Antibody Fv design against a methyltransferase DNA-binding domain

Target, a methylated-DNA-[protein]-cysteine S-methyltransferase DNA binding domain-containing protein from Acidobacteriota: MLLPIERAIRAIPRGKVSTYGAIARAAGFPGAARQVAKVLRRSFGLPWQRVLGAGGEIKLRGDSAIEQRLRLEAEGVRFRGRKVDMKAHEFKALRLKK

Starting Fv: VH: EVQLVQSGAEVKKPGESLKISCKGSGYTDDIYRIAWVRQMPGKGLEWMGMILPAISRIRYSPSFQGQVTISADKSITTAYLQWSSLKASDTAMYYCARTGDDGSGALAYWGQGTLVTVSS VL: DIVMTQTPLSSPVTLGQPASISCRSSQSLEDDEIFVRLSWLQQRPGQPPRLLIYKLSFRFSGVPDRFSGSGAGTDFTLKISRVEAEDVGVYYCMQTLQGPYTFGGGTKVEIK

Backbone model:
Amino acid sequence: MLLPIERAIRAIPRGKVSTYGAIARAAGFPGAARQVAKVLRRSFGLPWQRVLGAGGEIKLRGDSAIEQRLRLEAEGVRFRGRKVDMKAHEFKALRLKK
Amino acid sequence: EVQLVQSGAEVKKPGESLKISCKGSGYTDDIYRIAWVRQMPGKGLEWMGMILPAISRIRYSPSFQGQVTISADKSITTAYLQWSSLKASDTAMYYCARTGDDGSGALAYWGQGTLVTVSS
Amino acid sequence: DIVMTQTPLSSPVTLGQPASISCRSSQSLEDDEIFVRLSWLQQRPGQPPRLLIYKLSFRFSGVPDRFSGSGAGTDFTLKISRVEAEDVGVYYCMQTLQGPYTFGGGTKVEIK
């Protein structure tokens, strides 16, 4: 479970984002969004800033939330209010197998 | 490799102003925070505040709000800590430290420290 | 403010023996189960602090594997499996969940 999830996260390119649920589905584990969070917590060097809640919501709080937004904006990711413009930036090329 | 180099030790009198610096090198991104940490002689560590230079966002510990000014100059990758009027109780070691890129806020890189001695 | 309480204040240890340092926070350091905002620092005599452990249990670059962090919620532990002479110093836990960020009071590890 960890390696496929980690691989799916690493596949998200600069300027694109995905959600916890979409990453779990792409890794072959639909409904395992909490395992995506565990992978981010335990893994080194992942593009953690590119992983969002449903609808493009930043789930982190405090200074880490500000950091996530700034890192995404530096990648050219646009926000509509407090959420990422998912129509423009969601990485749709994630696949269940590969 | 990330490095932080602080300005040299200072010996001052009460009432004098002071600005100390923390120059960074080897940074791989522009999104980081610089914290200032005080260590009084023989005591533990105290978080004074921090700056996120990318947006000039500054936060102070309540114990230091109004006592010091934190600032940065992005063009030379340098953060500053400054007093308008030093007190003898400001005698301490002052460290700057930089966050890593993992989102946790942990202070991954530390300067060598600047000893400030304030005596009449 | 989140208060960080460390025990013991001093830990004299025989070379090659384990050391264990406890840190307790006044409230949970978990941020929506994504990150645990707990780190450990080491300050050797006459030196600046250095990061040992971040996000509860990850060793920072260059930190030997004899150092390990664990815990949950409000209770955290730093362990040194076999203390070496270079491990003498003061160890601090730190929370970065909410401002003001706060350190524990420190634990001095020394060789007896």
């Amino acid at each position: 479970m960890l390696l496929p999830i980690e691989r799916a996260i690493r596949a998200i390119p600069r300027g694109k984002v995905s959600t916890y649920g979409a990453i779990a589905r792409a890794a072959g584990f639909p409904g395992a969004a909490r395992q995506v969070a565990k992978v981010l917590r335990r893994s080194f060097g992942l593009p953690w800033q590119r992983v969002l809640g449903a609808g493009g919501e930043i789930k982190l709080r405090g200074d880490s939330a500000i950091e996530q937004r700034l890192r995404l904006e530096a990648e050219g990711v646009r926000f509509r209010g407090r959420k990422v413009d998912m129509k423009a930036h969601e990485f749709k090329a994630l696949r269940l197998k590969k | 490799e990330v490095q932080l180099v602080q300005s040299g030790a200072e010996v001052k009198k009460p009432g004098e102003s002071l600005k100390i610096s923390c120059k960074g090198s080897g940074y791989t991104d522009d999104i980081y925070r610089i914290a200032w940490v005080r260590q009084m002689p023989g005591k533990g560590l105290e978080w004074m505040g921090m700056i996120l230079p990318a947006i000039s966002r500054i936060r102070y510990s309540p114990s230091f709000q109004g006592q010091v000014t934190i600032s940065a100059d992005k063009s030379i990758t340098t953060a500053y800590l400054q007093w308008s009027s030093l007190k003898a109780s400001d005698t301490a070691m002052y460290y700057c430290a930089r966050t890593g890129d993992d989102g946790s806020g942990a202070l991954a890189y530390w300067g060598q420290g600047t000893l400030v001695t304030v005596s009449s | 403010d989140i208060v960080m309480t460390q025990t013991p204040l001093s830990s004299p240890v025989t070379l090659g023996q384990p050391a264990s340092i406890s840190c307790r926070s006044s409230q949970s350091l978990e941020d929506d189960e994504i990150f645990v905002r707990l780190s450990w620092l080491q300050q050797r005599p006459g030196q600046p602090p250095r990061l040992l452990i971040y996000k509860l249990s990850f060793r920072f670059s260059g930190v030997p594997d004899r150092f390990s962090g664990s815990g949950a919620g409000t209770d955290f532990t730093l362990k040194i499996s076999r203390v070496e002479a270079e491990d003498v110093g003061v160890y601090y836990c730190m929370q970065t969940l909410q401002g003001p960020y706060t350190f524990g009071g420190g634990t001095k590890v020394e060789i007896k």

The site comprised a helical stretch carrying D63, S64, I66, E67, L70 and R71, the preceding K59–R61 loop, and a patch around R41 and W48. The heavy chain mainly covered the helical stretch, while the light chain met the loop and R41–S43. Binder residues are labelled heavy or light, and unlabelled residues belong to the target. Numbering is sequential along each chain. Nothing here was measured; all structures and outcomes are predictions.

Each step started from the best design so far, called the parent. The first was heavy L52F, and its predicted effect on binding was favorable. In CDR-H2, the leucine had rested against L70, whereas the phenylalanine also reached I66 and E67. The larger ring probably buried more of the helix's nonpolar surface. The change was kept.

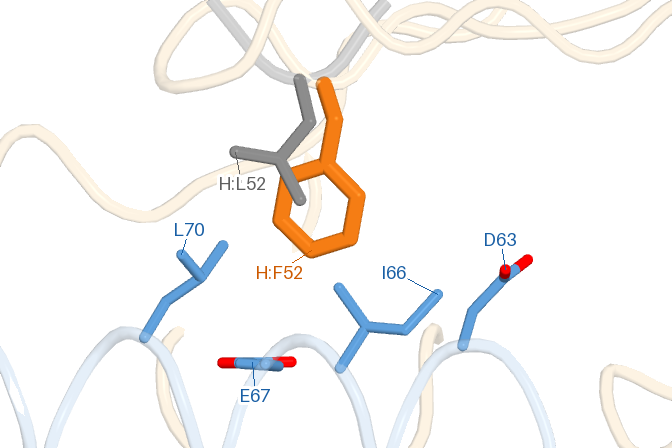
Heavy L52F beside D63, I66, E67 and L70, with the old side chain gray, the new one orange and target residues blue. Here and below, any dashes link polar atoms that lie close in one sampled model; the text counts only contacts that most of the models share.

The heavy D29S + light E33Y variant was expected to retain the parent's affinity, and was not adopted. In CDR-H1, serine gave up a salt bridge to R71, which paired with heavy D101 instead. In CDR-L1, tyrosine exchanged links to R34 and R41 for packing and a hydrogen bond with K59. Gains may have offset losses.

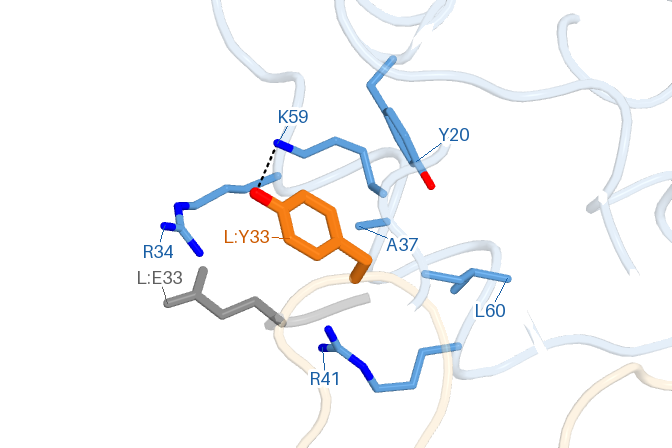
Light E33Y among Y20, R34, A37, R41, K59 and L60.

Computationally, the binder carrying heavy R33F + heavy I55F bound far less well than the parent, and was dropped. The CDR-H1 arginine had formed salt bridges with D63 and E67; phenylalanine merely lay against E67. The new CDR-H2 ring touched L70, as isoleucine had. Lost charge pairing was a plausible cause, though the changes were not separated.

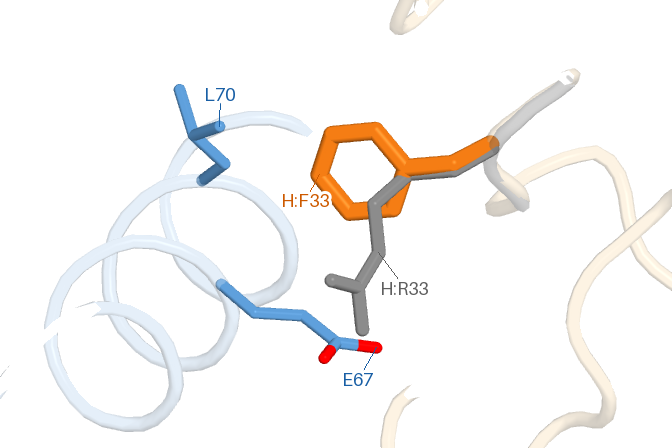
Heavy R33F near E67 and L70, with the old binder overlaid on the new pose.

Heavy R59F + light F58N seemed to hurt modelled binding, so the parent stayed. Phenylalanine in CDR-H2 lost the salt bridge to D63 and found no lasting partner. Asparagine in CDR-L2 replaced ring packing along R41–S43 with a hydrogen bond to the R41 backbone. Either loss could have contributed.

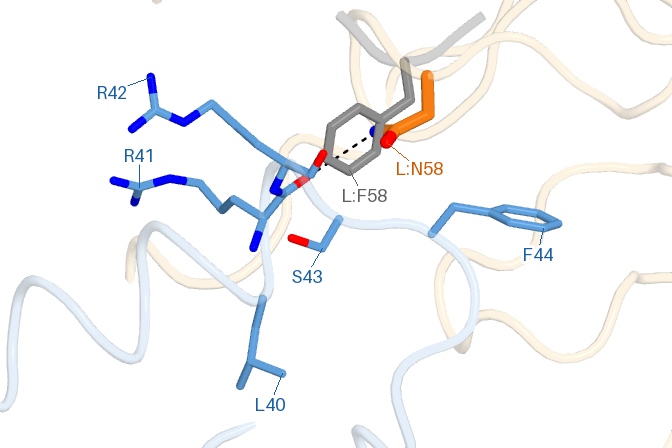
Light F58N alongside L40–F44.

The heavy R33Y + light F58N variant, set against the parent, was a weaker predicted binder and was discarded. Tyrosine only grazed E67 and could not replace the arginine's salt bridges. The asparagine again bonded to the R41 backbone, while light R37 lost its bond to the R61 backbone. Neutral rings appeared poorly suited to this acidic patch.

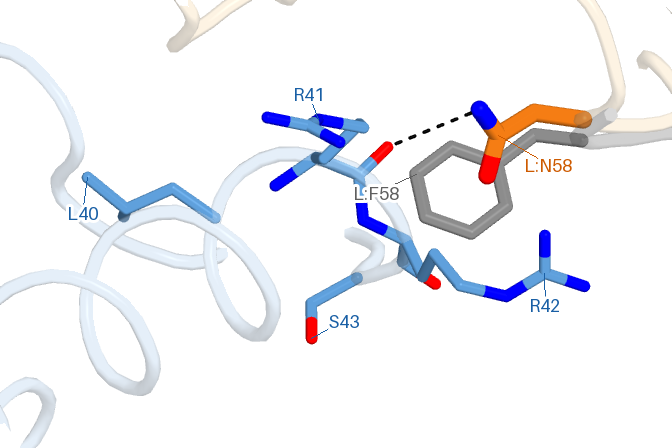
Light F58N with L40, R41, R42 and S43.

The computed effect of heavy T99S + light F58N was improved target engagement, and both changes were carried forward. Neither threonine nor serine at this CDR-H3 position steadily touched the target. The asparagine bonded to the R41 backbone and now also leaned on R42, while heavy R33 traded its D63 salt bridge for a hydrogen bond to S64. Serine may have acted through loop shape, but neither change could be credited alone.

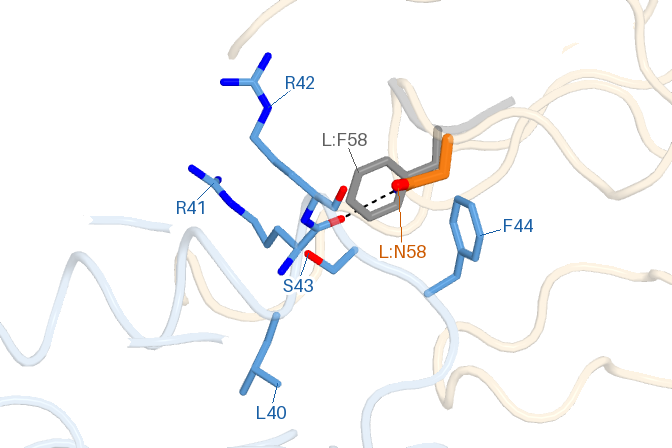
Light F58N next to L40, R41, R42, S43 and F44.

For heavy R57Y + light R37Y, the prediction was little effect on binding, and the parent stood. The CDR-H2 tyrosine stayed against I66 but lost the salt bridge to D63. The CDR-L1 tyrosine rested on S64, where arginine had hydrogen-bonded to S64 and the R61 backbone. Ring packing may have compensated for those polar contacts.

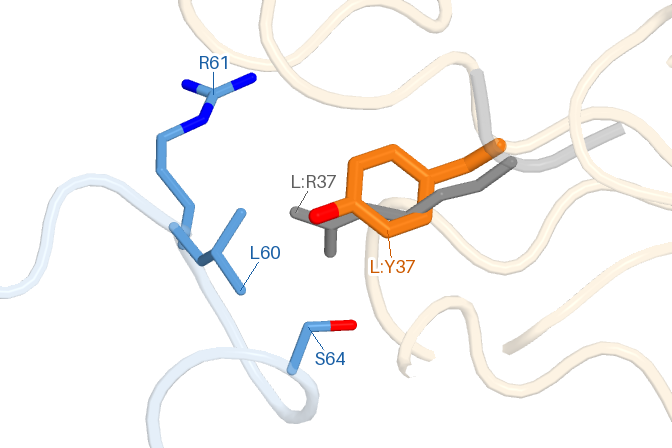
Light R37Y near L60, R61 and S64.

The heavy I55F + heavy R57Y variant was predicted to lose a great deal of affinity and was rejected. The rings still met L70 and I66, respectively, but the arginine's salt bridge disappeared, heavy I31 left E67 and L70, and heavy F52 left D63. Added bulk in CDR-H2 may have unseated its neighbours, which new contacts at F44, K59 and R41 did not make up for.

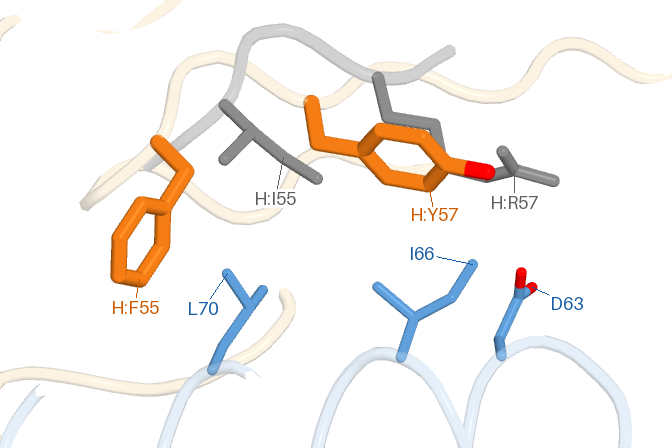
Heavy I55F + heavy R57Y facing D63, I66 and L70.

In the model, the binder carrying heavy R57Y + light G99S bound comparably to the parent, which was retained. Tyrosine again preserved the I66 contact without the salt bridge, and heavy R59 settled against D63. The CDR-L3 position made no stable target contact either way. The charge on heavy R57 therefore looked dispensable.

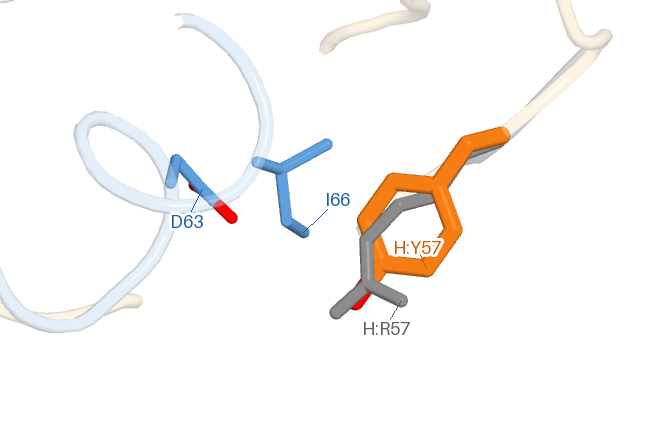
Heavy R57Y beside D63 and I66.

Heavy R33F + light D31K + light Q98E appeared to weaken predicted binding and was set aside. Phenylalanine lost the arginine's hold on D63, S64 and E67, and neighbouring heavy I31 and heavy F52 shed some of their helix contacts. The CDR-L1 lysine only brushed R61, like the aspartate before it, and the CDR-L3 glutamate found no steady partner. The contacts pointed toward the heavy-chain change without isolating it.

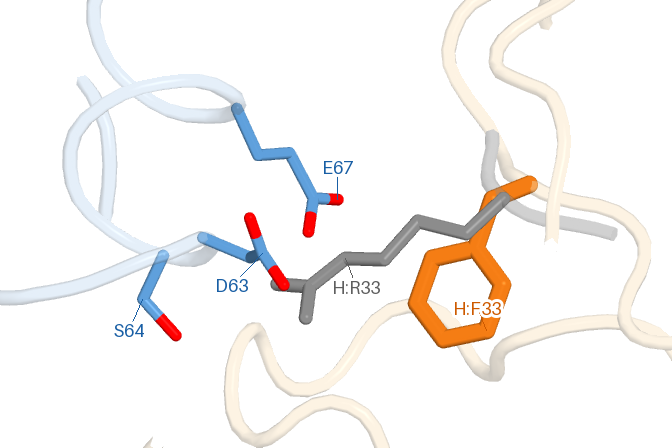
Heavy R33F with D63, S64 and E67.

Compared with the parent, the heavy I55F + heavy A106K variant was a far weaker binder in the calculation, and went no further. The ring remained on L70, while the new CDR-H3 lysine just reached F44. Heavy I31 again came away from E67 and L70, and heavy R33 lost its S64 bond, suggesting a disturbed fit of CDR-H1.

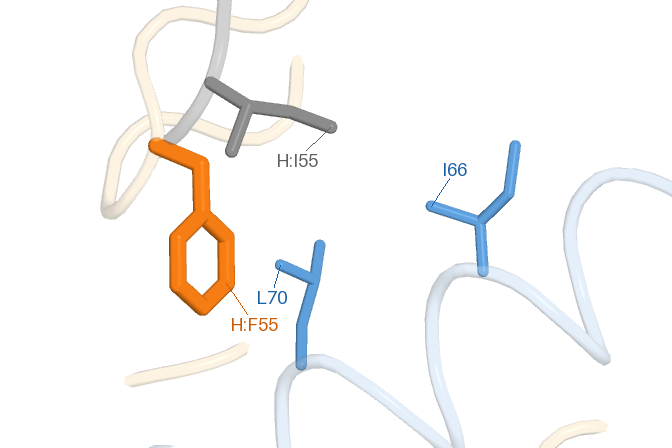
Heavy I55F near I66 and L70.

With light D31K + light R37Y + light Q98E, predicted target engagement improved, and this became the parent. Tyrosine traded hydrogen bonds for packing against S64, and glutamate lightly touched R61. Lysine lay against R61 despite their like charges. Meanwhile, light D32 gained packing with L60 and R61 and a hydrogen bond to the R61 backbone. A closer fit of CDR-L1 may have outweighed the repulsion, but the gain belonged to the set.

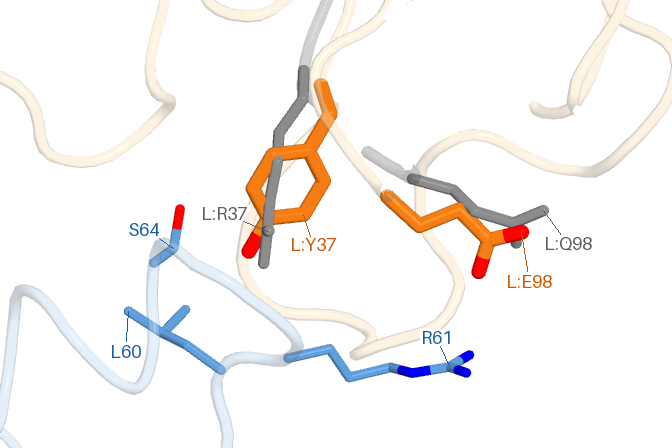
Light R37Y + light Q98E around L60, R61 and S64.

For heavy R33F alone, the binding prediction was unfavorable, so arginine stayed. The ring made no lasting contact, forfeiting the D63 packing, S64 hydrogen bond and E67 salt bridge. Heavy F52 also lost touch with E67. This step isolated the cost of the substitution, most likely the removal of a charged hydrogen-bond donor from an acidic surface.

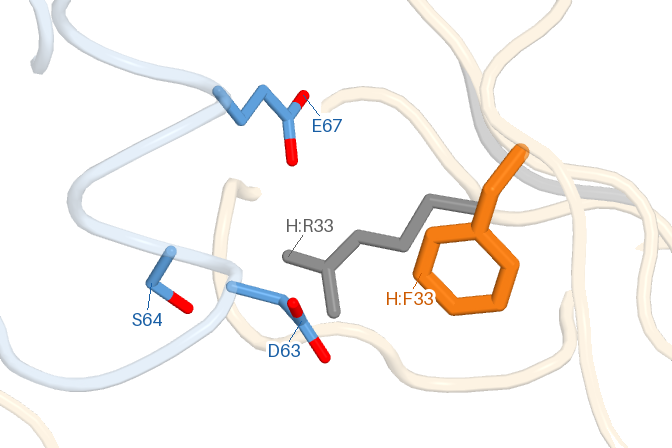
Heavy R33F opposite D63, S64 and E67.

The heavy R57Y variant was expected to match the parent's affinity and was not taken up. In this parent the arginine simply lay against I66, with no salt bridge, and tyrosine did likewise. Either side chain apparently supplied enough packing surface.

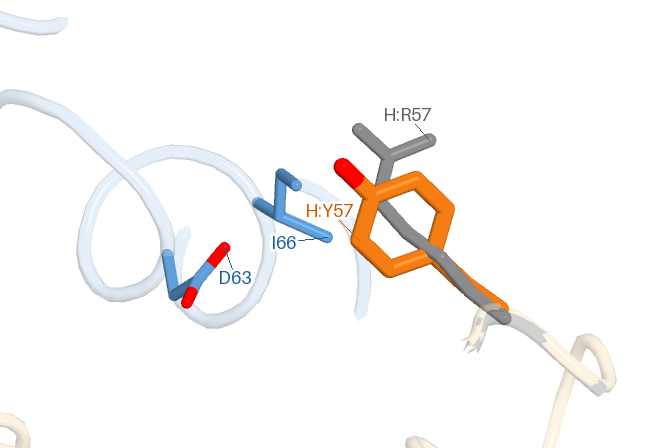
Heavy R57Y with D63 and I66.

Computationally, the binder carrying heavy R33K + light E30W bound less well than the parent and was dropped. Lysine kept the E67 salt bridge but not the D63 and S64 contacts. In CDR-L1, tryptophan rested on R41, which glutamate had only skimmed, while light V36 lost its contact there. Positive charge alone may not replace arginine's broad hydrogen-bonding group, although the tryptophan could also have been responsible.

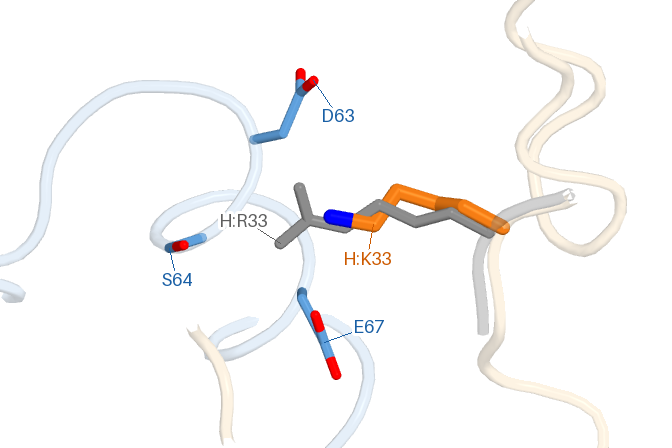
Heavy R33K near D63, S64 and E67.

Light G99S seemed binding-neutral in the model, leaving the parent in place. Neither residue engaged the target steadily, consistent with a position outside the interface. Elsewhere, heavy R59 gained packing with D63 and heavy F52 lost it with L70.

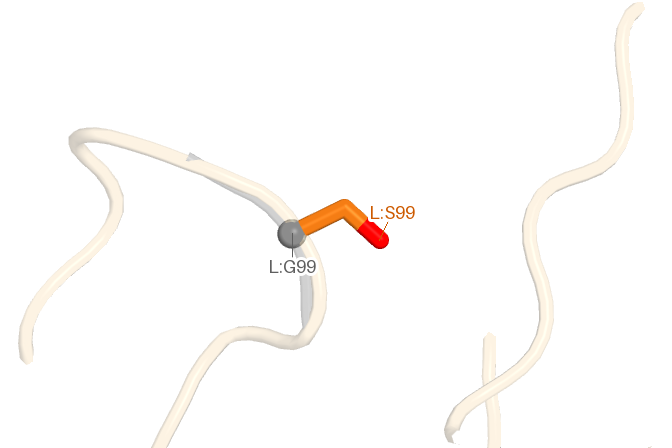
Light G99S, with no target residue close enough to be drawn.

The heavy R33F + heavy I55F variant, set against the current parent, was a roughly equivalent predicted binder and was not kept. Heavy F33 lost the arginine's contacts, and heavy I31 left E67 and L70. However, heavy F55 reached A74 as well as L70, heavy D101 and heavy D102 met F44, and heavy D101 formed a backbone hydrogen bond with G45. A shifted pose may have compensated, though the contacts did not fully explain why this pair had cost so much more on an earlier parent.

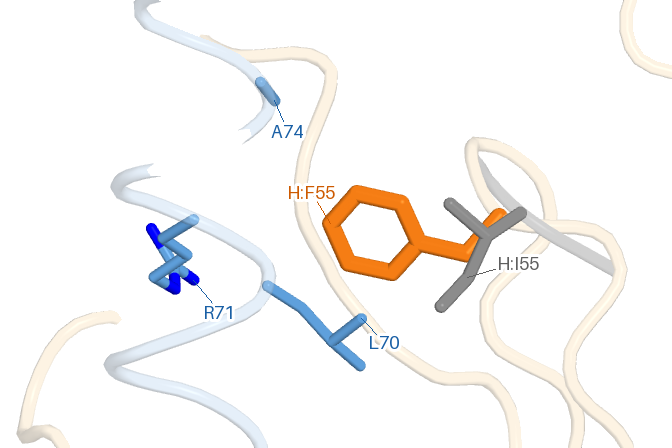
Heavy I55F beside L70, R71 and A74, with the old binder overlaid on the new pose.

The best design overall carried heavy L52F + heavy T99S + light D31K + light R37Y + light F58N + light Q98E. It was predicted to bind far better than the start, with a confidently modelled interface.

Final Fv: VH: EVQLVQSGAEVKKPGESLKISCKGSGYTDDIYRIAWVRQMPGKGLEWMGMIFPAISRIRYSPSFQGQVTISADKSITTAYLQWSSLKASDTAMYYCARSGDDGSGALAYWGQGTLVTVSS VL: DIVMTQTPLSSPVTLGQPASISCRSSQSLEKDEIFVYLSWLQQRPGQPPRLLIYKLSNRFSGVPDRFSGSGAGTDFTLKISRVEAEDVGVYYCMQTLEGPYTFGGGTKVEIK

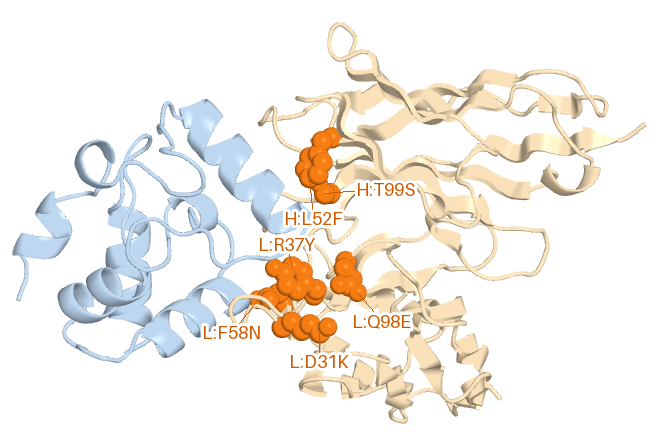
The whole final complex, with the target pale blue, the binder pale orange and side chains that differ from the start as orange spheres.

On the D63–R71 helix, the predictions favored nonpolar packing bordered by complementary charges. Phenylalanine at heavy 52, the only change shown to help by itself, spanned D63, I66, E67 and L70, with heavy I31 and heavy I55 also covering L70. Arginine was preferred at heavy 33, facing S64 and E67. Heavy R59 paired with D63 and heavy D29 with R71, though neither was tested alone. Heavy 57 accepted arginine or tyrosine, and light 99 glycine or serine.

On the light side, the predictions favored a close fit over K59–R61 and around R41: nonpolar light I34 and light F35 on L60, aromatic light Y37 on S64, and polar light D32, light K55 and light N58 bonding to the target backbone. The light-chain changes were supported only in combination. The main things to avoid were replacing heavy R33 and putting phenylalanine at heavy 55. Variants with either were predicted to bind worse, except when heavy R33F + heavy I55F was made on the last parent, and even that brought no gain.